A Helical Minibinder Against a Mesorhizobium DUF4142 Protein

The surface covered by the binder was built mostly from helices, with aromatic and aliphatic side chains lying among polar ones. It belonged to a DUF4142 domain-containing protein from an unclassified Mesorhizobium, and may represent a single domain of it. Every structure and outcome here was a model's prediction, and experiments might show something different.

The target sequence: MLRNSVFAIVTAGLMAAGGASASEFGNIFGSSEARQASSVASAAALEGIARLIRGIQVRELRAGDGAEDFSAAANAFADAADKMDKLLEGEFPDTPLSDEQVARVKSQLVPGTESYSLVENSKSMKDLYRGFSMKTRQLAGQMDGLSKQTNAFSIIAPMLVDYFRLANAVVIAQPA

The starting binder, 64 residues long: MNKKKFKIFKKLTNKYLELYVKINSPEYSEEEKEEIKKEYFKIFDKLLDVYYSEEEEEEEEEEE

Backbone model:
Amino acid sequence: MLRNSVFAIVTAGLMAAGGASASEFGNIFGSSEARQASSVASAAALEGIARLIRGIQVRELRAGDGAEDFSAAANAFADAADKMDKLLEGEFPDTPLSDEQVARVKSQLVPGTESYSLVENSKSMKDLYRGFSMKTRQLAGQMDGLSKQTNAFSIIAPMLVDYFRLANAVVIAQPA
Amino acid sequence: MNKKKFKIFKKLTNKYLELYVKINSPEYSEEEKEEIKKEYFKIFDKLLDVYYSEEEEEEEEEEE
């Protein structure tokens, strides 16, 4: 008997992220279409995380190598990054970050990592979102190899933690 | 390998994502969101502890 926690998280995340993401990211986007596109991108990233976790669980339960879940995660992360990139190529508000916001964003990241370098030069919400899109696409690129690794969790866990640090930065940088 | 570590990591990740969604929900007041953010960052700290630390309790069945 398998735990349904990955499925429950995906279902709850899609419902709340759809409503919450549209509302919260809408503060920086001027059109309802851009706000909805941002929400869909967020939902795709959450789906990517859910499928990644499921793939690792399948391996831990010795129910398979997780390849189908990792492939689905790759597709979800790539889809999210494509959607984020389309928003960036459109009319994306270049809302500046204050010195205080930049300091708070940098406090969420580890010096010497690529995520820190991307954020170190971020002057605006657009720069931060670009960094988020880049990391999302990098996650997509790491998925297909996981089914062939004996230590898939050990390989992906630090990347997930780094990704969550970037998500933390977005939370802190958002206007009150 | 580290089945116990993964189990805890998965549980904390589930909680982390749940709180992330709540922070972005219009259902909560700013006061409620500030409390949720506190828990959100606390859960993230626990994720770091599980992943980076040599938490003997989480890996004791493999160590003596």

The binder laid two helices against the target. The first ran from target Phe153 and Ile53, past Phe164, toward Val171. The second ran back alongside target Ile172, Asn168, Arg165 and Pro158. A script chose the swaps, and each variant was built on and compared with the incumbent, the best design up to that point.

The first variant put leucine in place of binder Phe44, and it came out behind in the prediction. From the second helix, the phenylalanine had rested against target Phe164 and Arg165. With leucine, the model could not place the binder reliably. Leucine is also hydrophobic, so the missing ingredient was probably the broad, flat ring.

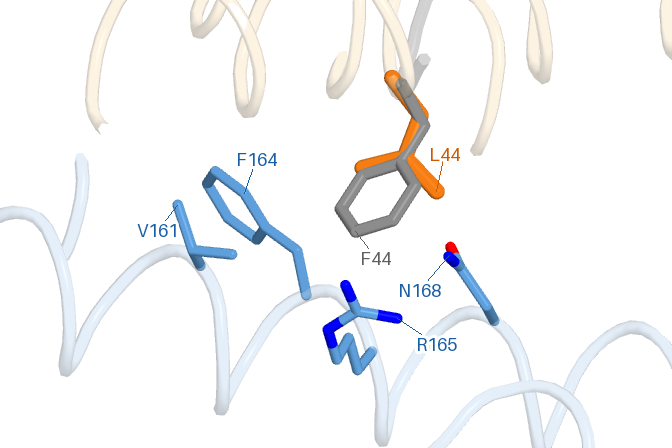
Leucine (orange) in place of binder Phe44 (gray), laid onto the earlier pose, with target Val161, Phe164, Arg165 and Asn168 in blue. Dashes in these pictures mark polar contacts in a single prediction; some don't hold up in repeat predictions, and the text doesn't count them.

With threonine in place of binder Tyr16, predicted binding was weaker. This first-helix tyrosine had leaned on target Phe164 and hydrogen bonded to that residue's backbone and to Asn168. The variant had no trustworthy pose. Threonine has a hydroxyl too, but presumably held it too near the helix to reach those partners.

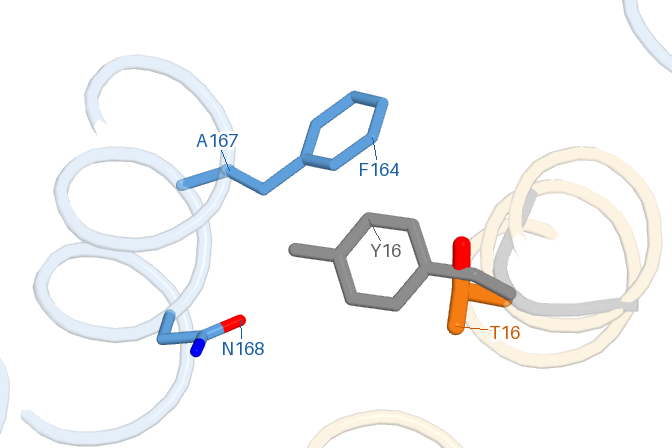
Threonine in place of binder Tyr16, laid onto the earlier pose beside target Phe164, Ala167 and Asn168.

Lysine in place of binder Glu18 came out ahead in the prediction and was carried forward. Neither side chain kept a steady contact with the target from this spot on the first helix, so the contacts did not explain the gain. Reversing a charge on a glutamate-rich binder may have helped in a more general way.

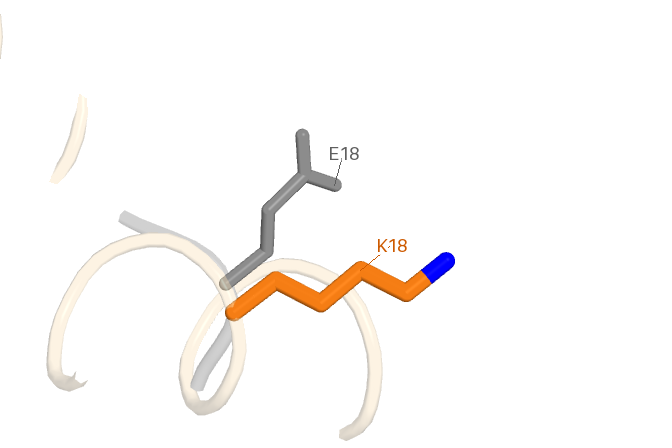
Lysine in place of binder Glu18, with no target residue near enough to draw.

Next came methionine in place of binder Phe9, and predicted binding was far weaker. The ring, early in the first helix, had covered target Phe153, Ala157 and Val161. No dependable placement was found without it. That nonpolar patch seemed to favor a rigid aromatic face over a flexible chain.

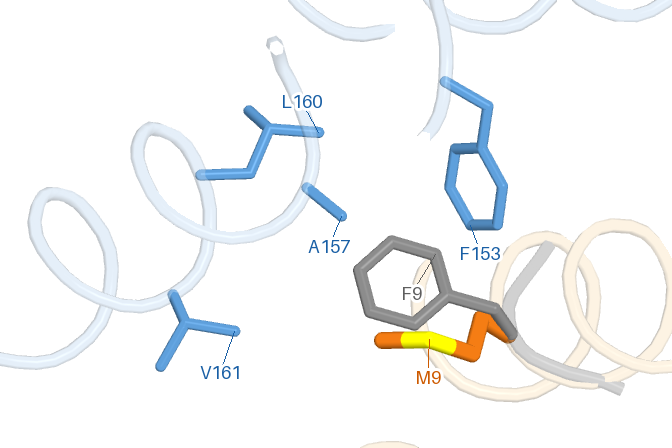
Methionine in place of binder Phe9, laid onto the earlier pose near target Phe153, Ala157, Leu160 and Val161.

Phenylalanine in place of binder Tyr16 came out far behind in the prediction. This swap removed only the hydroxyl, leaving a ring that could in principle still meet target Phe164, yet the pose became uncertain. The hydrogen bonds to the Phe164 backbone and Asn168 therefore looked central to the tyrosine's role.

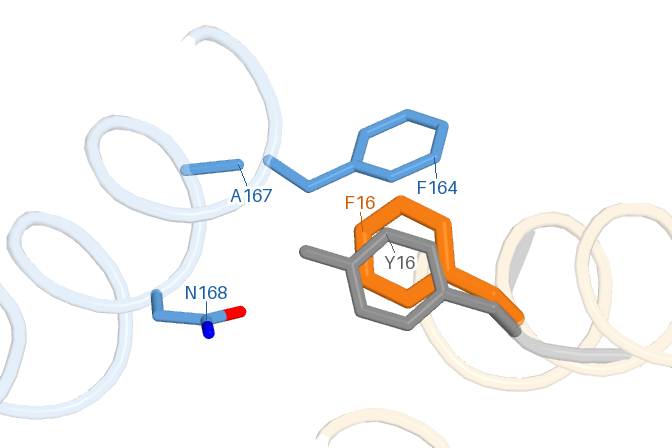
Phenylalanine in place of binder Tyr16, overlaid on the earlier pose with target Phe164, Ala167 and Asn168.

For valine in place of binder Tyr16, predicted binding was much weaker, and again there was no reliable pose. Valine offered neither a ring for target Phe164 nor a polar group for Asn168. Taken together, the swaps here suggested a need for both a hydroxyl and a long ring to deliver it.

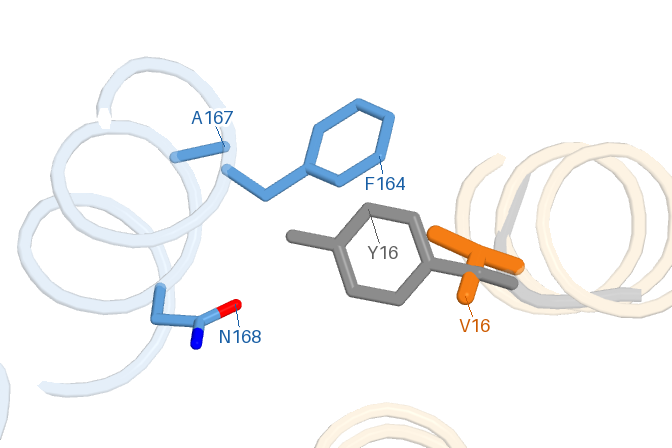
Valine in place of binder Tyr16, set on the earlier pose next to target Phe164, Ala167 and Asn168.

One variant combined isoleucine in place of binder Asn14 with phenylalanine in place of binder Tyr20. It came out ahead in the prediction and became the incumbent. On the first helix, Asn14 had lacked a steady partner, whereas Ile14 met target Ala50. Tyr20 had touched target Leu46 and Val171, while Phe20 sat among Ser42, Phe132, Ala167 and Val171.

The pose also shifted. Binder Val21 reached target Ser42, binder Tyr40 gained a hydrogen bond to the backbone of target Asn168, and binder Phe9 lost target Val161. Both swaps offered greasier side chains to largely nonpolar surroundings, a plausible reason for the gain, but neither could be credited separately.

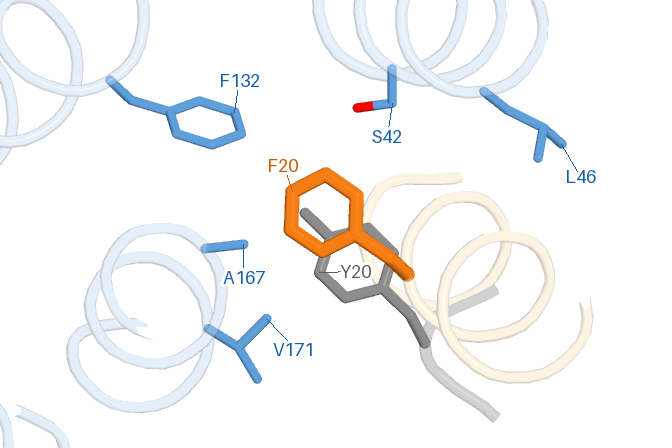
Phenylalanine in place of binder Tyr20, with target Ser42, Leu46, Phe132, Ala167 and Val171.

Asparagine in place of binder Glu56 left predicted binding about the same, and the incumbent stayed. The position lay in the acidic tail beyond the second helix, where neither residue held on to the target.

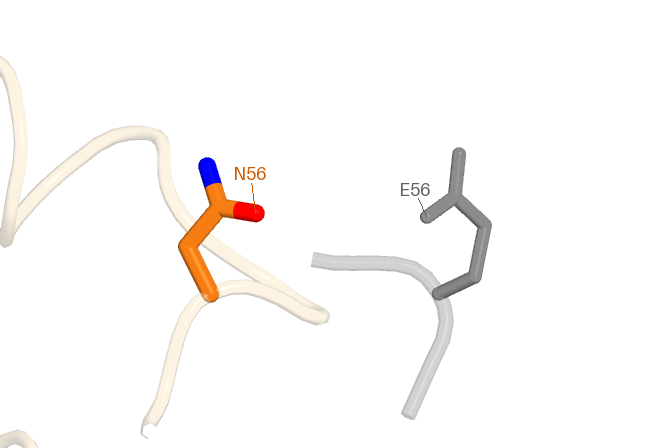
Asparagine in place of binder Glu56, with the old binder laid onto the new pose and no target residue close enough to show.

Predicted binding with histidine in place of binder Phe41 was far weaker. This second-helix ring had nestled against target Gln108, Asn168, Val171 and Ile172, and the variant could not be placed with confidence. Histidine is smaller and more polar, which likely made it a poor partner for the valine and isoleucine.

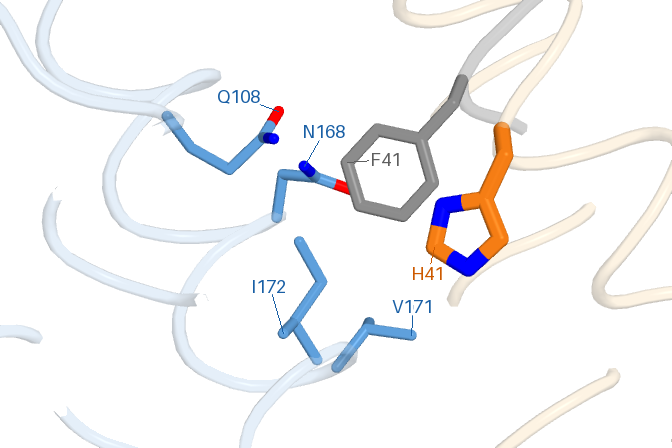
Histidine in place of binder Phe41, with target Gln108, Asn168, Val171 and Ile172.

Valine in place of its neighbor, binder Tyr40, fell far behind in the prediction. The tyrosine had hydrogen bonded to both the side chain and the backbone of target Asn168, while lying against that residue and Val171. The variant's position on the target was uncertain. A short nonpolar side chain probably could replace neither the reach nor the bonding.

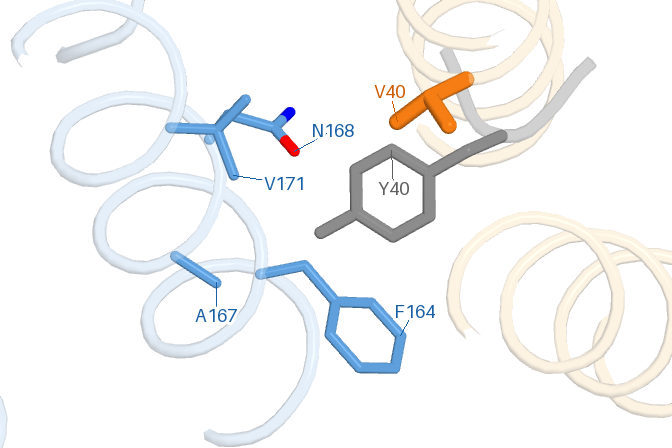
Valine in place of binder Tyr40, with target Phe164, Ala167, Asn168 and Val171.

When leucine stood in place of binder Phe20, predicted binding was weaker. The ring had filled the space among target Ser42, Phe132, Ala167 and Val171, but leucine only grazed Val171. The pose moved, bringing binder Phe9 onto target Ala157 and Val161, while binder Tyr40 lost its bond to the Asn168 backbone and binder Phe41 lost Val171. Leucine appeared too small to seat this end of the interface.

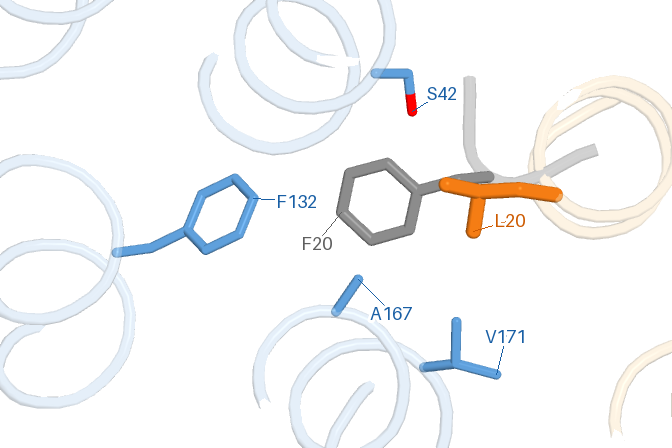
Leucine in place of binder Phe20, with target Ser42, Phe132, Ala167 and Val171.

Alanine in place of binder Thr13 gave stronger predicted binding, and this variant took over as the incumbent. From the middle of the first helix, threonine had touched target Ile53 and Phe164, while alanine kept only Phe164. Elsewhere, however, binder Phe9 gained target Leu160 and Val161, and binder Lys18 now met target Leu46. The smaller side chain may have let the helix settle closer, and alanine also favors helical structure more than threonine does.

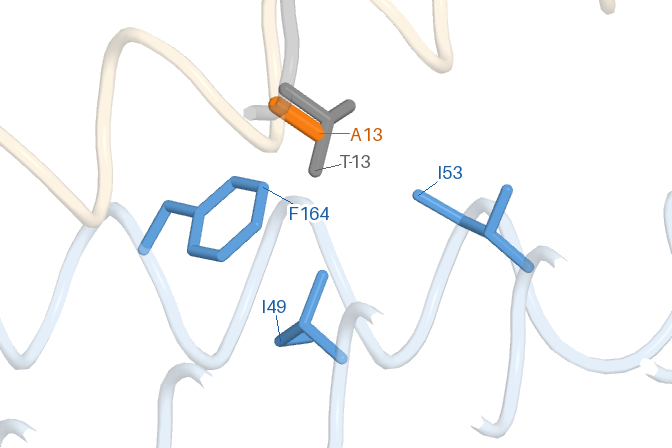
Alanine in place of binder Thr13, with target Ile49, Ile53 and Phe164.

Threonine in place of binder Ile43 came out roughly level in the prediction and was not kept. Neither residue engaged the target steadily from this second-helix position. Binder Asn24 picked up a contact with target Ser39, to no evident benefit.

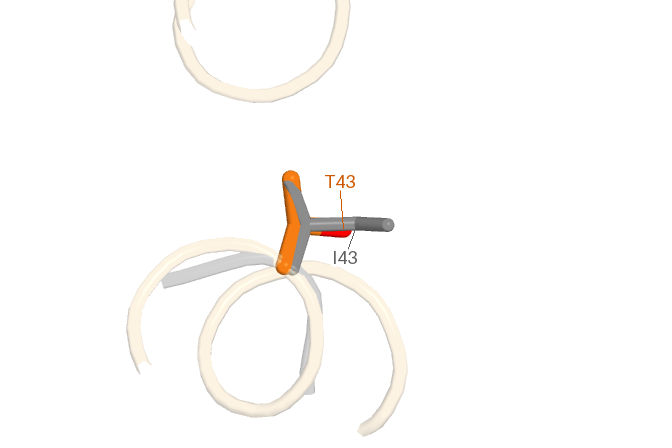
Threonine in place of binder Ile43, with no target residue within drawing range.

Threonine in place of binder Phe44 made predicted binding far weaker. In the incumbent, the ring spanned target Phe164, Arg165 and Asn168, and without it no convincing pose emerged. As with leucine earlier, a smaller, nonaromatic side chain seemed unable to cover this stretch of target helix.

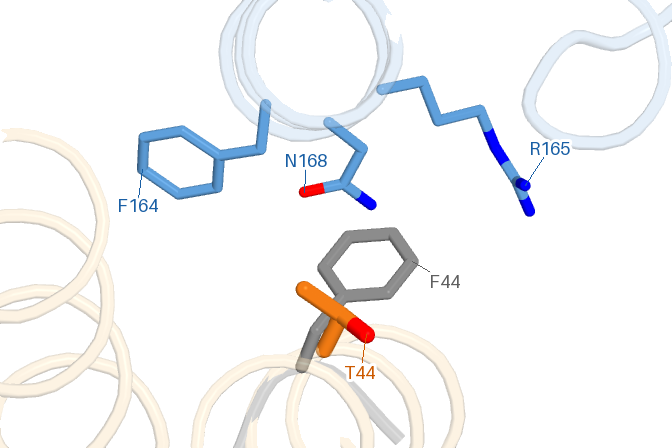
Threonine in place of binder Phe44, laid onto the earlier pose by target Phe164, Arg165 and Asn168.

The variant with histidine in place of binder Tyr40 came out behind in the prediction. Histidine still lay against target Asn168, but the tyrosine's hydrogen bonds and its contact with Val171 were gone. Binder Tyr16 gained a contact with target Ala167 and a bond to the Asn168 backbone, which did not make up the difference. Histidine and valine both seemed to lack the reach of tyrosine's hydroxyl.

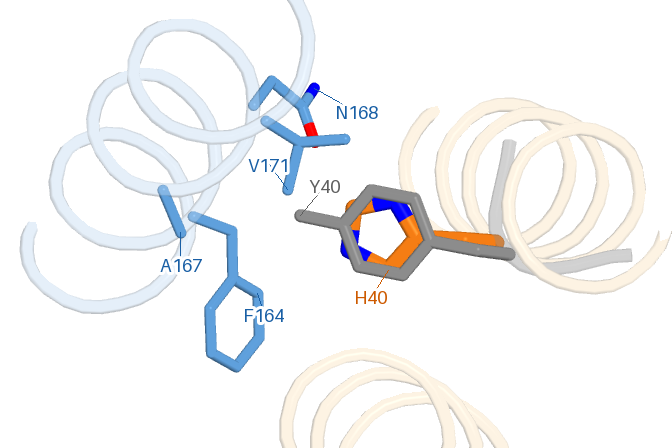
Histidine in place of binder Tyr40, with target Phe164, Ala167, Asn168 and Val171.

With tyrosine in place of binder Glu27, predicted binding hardly changed, so the incumbent stood. In the loop between the binder's helices, glutamate had rested on target Val10, whereas tyrosine just brushed Gln36. The ring apparently found no pocket to fill at this edge.

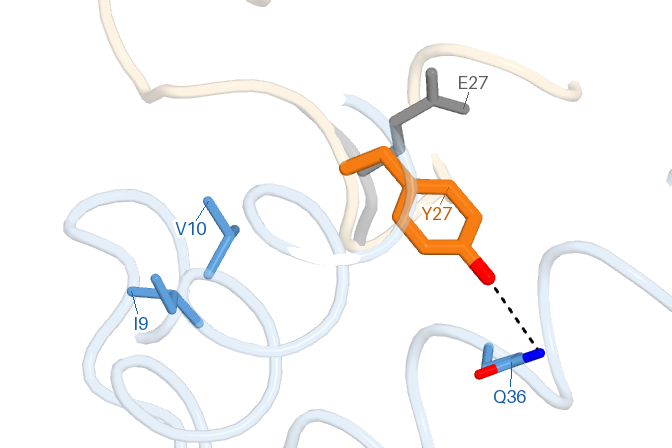
Tyrosine in place of binder Glu27, with target Ile9, Val10 and Gln36.

Isoleucine in place of binder Lys33, together with asparagine in place of binder Glu56, finished about even in the prediction, and neither was kept. Lys33, early in the second helix, had sat near the like charge of target Arg35. Isoleucine removed that pairing but only skimmed target Phe25 and Arg35. Position 56 remained out of contact, and binder Asn24 again met target Ser39. Any repulsion between the charges may have been mild, perhaps because water screened it.

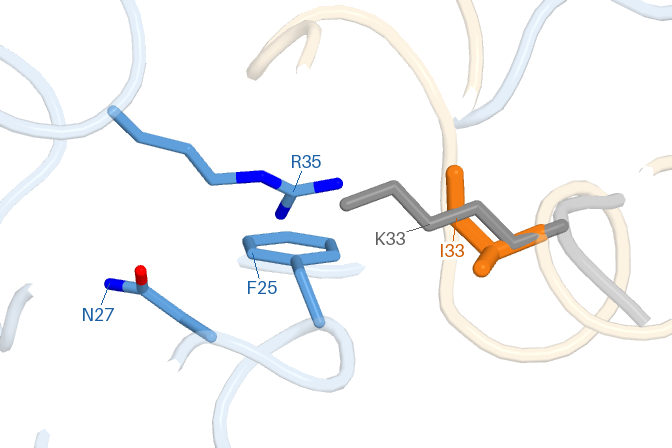
Isoleucine in place of binder Lys33, with target Phe25, Asn27 and Arg35.

Lysine in place of binder Glu34 made no real difference to predicted binding and was set aside. Neither side chain had a steady target partner from this part of the second helix. The same charge reversal had helped at position 18, so added positive charge was evidently no general recipe.

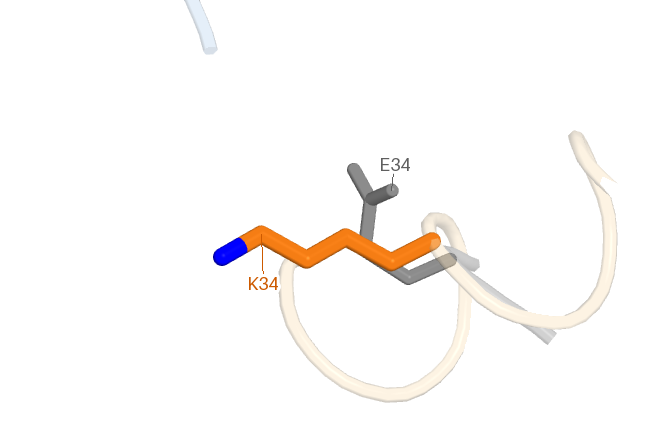
Lysine in place of binder Glu34, with no target residue close enough to appear.

The best design overall carried alanine in place of Thr13, isoleucine in place of Asn14, lysine in place of Glu18 and phenylalanine in place of Tyr20, all on the binder's first helix. It came out far ahead of the start in the prediction, with a confidently modelled interface.

The final sequence: MNKKKFKIFKKLAIKYLKLFVKINSPEYSEEEKEEIKKEYFKIFDKLLDVYYSEEEEEEEEEEE

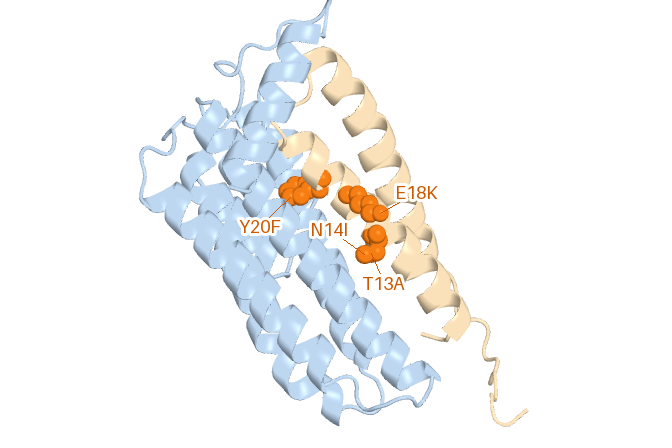
The whole final complex, with the target in pale blue, the binder in pale orange and side chains that differ from the start as orange spheres.

What the predictions favored against this target was a set of aromatic side chains along the helix bearing target Phe164 and Asn168. Binder positions 16 and 40 called for tyrosines, able to hydrogen bond to Asn168 and the nearby backbone. Phenylalanine was preferred at binder position 9 against target Phe153, Leu160 and Val161, at 20 beside Phe132 and Ala167, at 41 against Val171 and Ile172, and at 44 across Phe164 and Arg165.

Around that core, the predictions favored a small alanine at binder position 13, facing target Phe164, and lysine at 18, for reasons that stayed unclear. A nonpolar isoleucine at 14, by target Ala50 and Ile53, had support only in company with Phe20. Swaps at binder positions 27, 33, 34, 43 and 56 offered little. The changes to avoid, by these predictions, were trading a core ring for an aliphatic or small polar side chain, putting histidine at 40 or 41, and stripping the hydroxyl from Tyr16.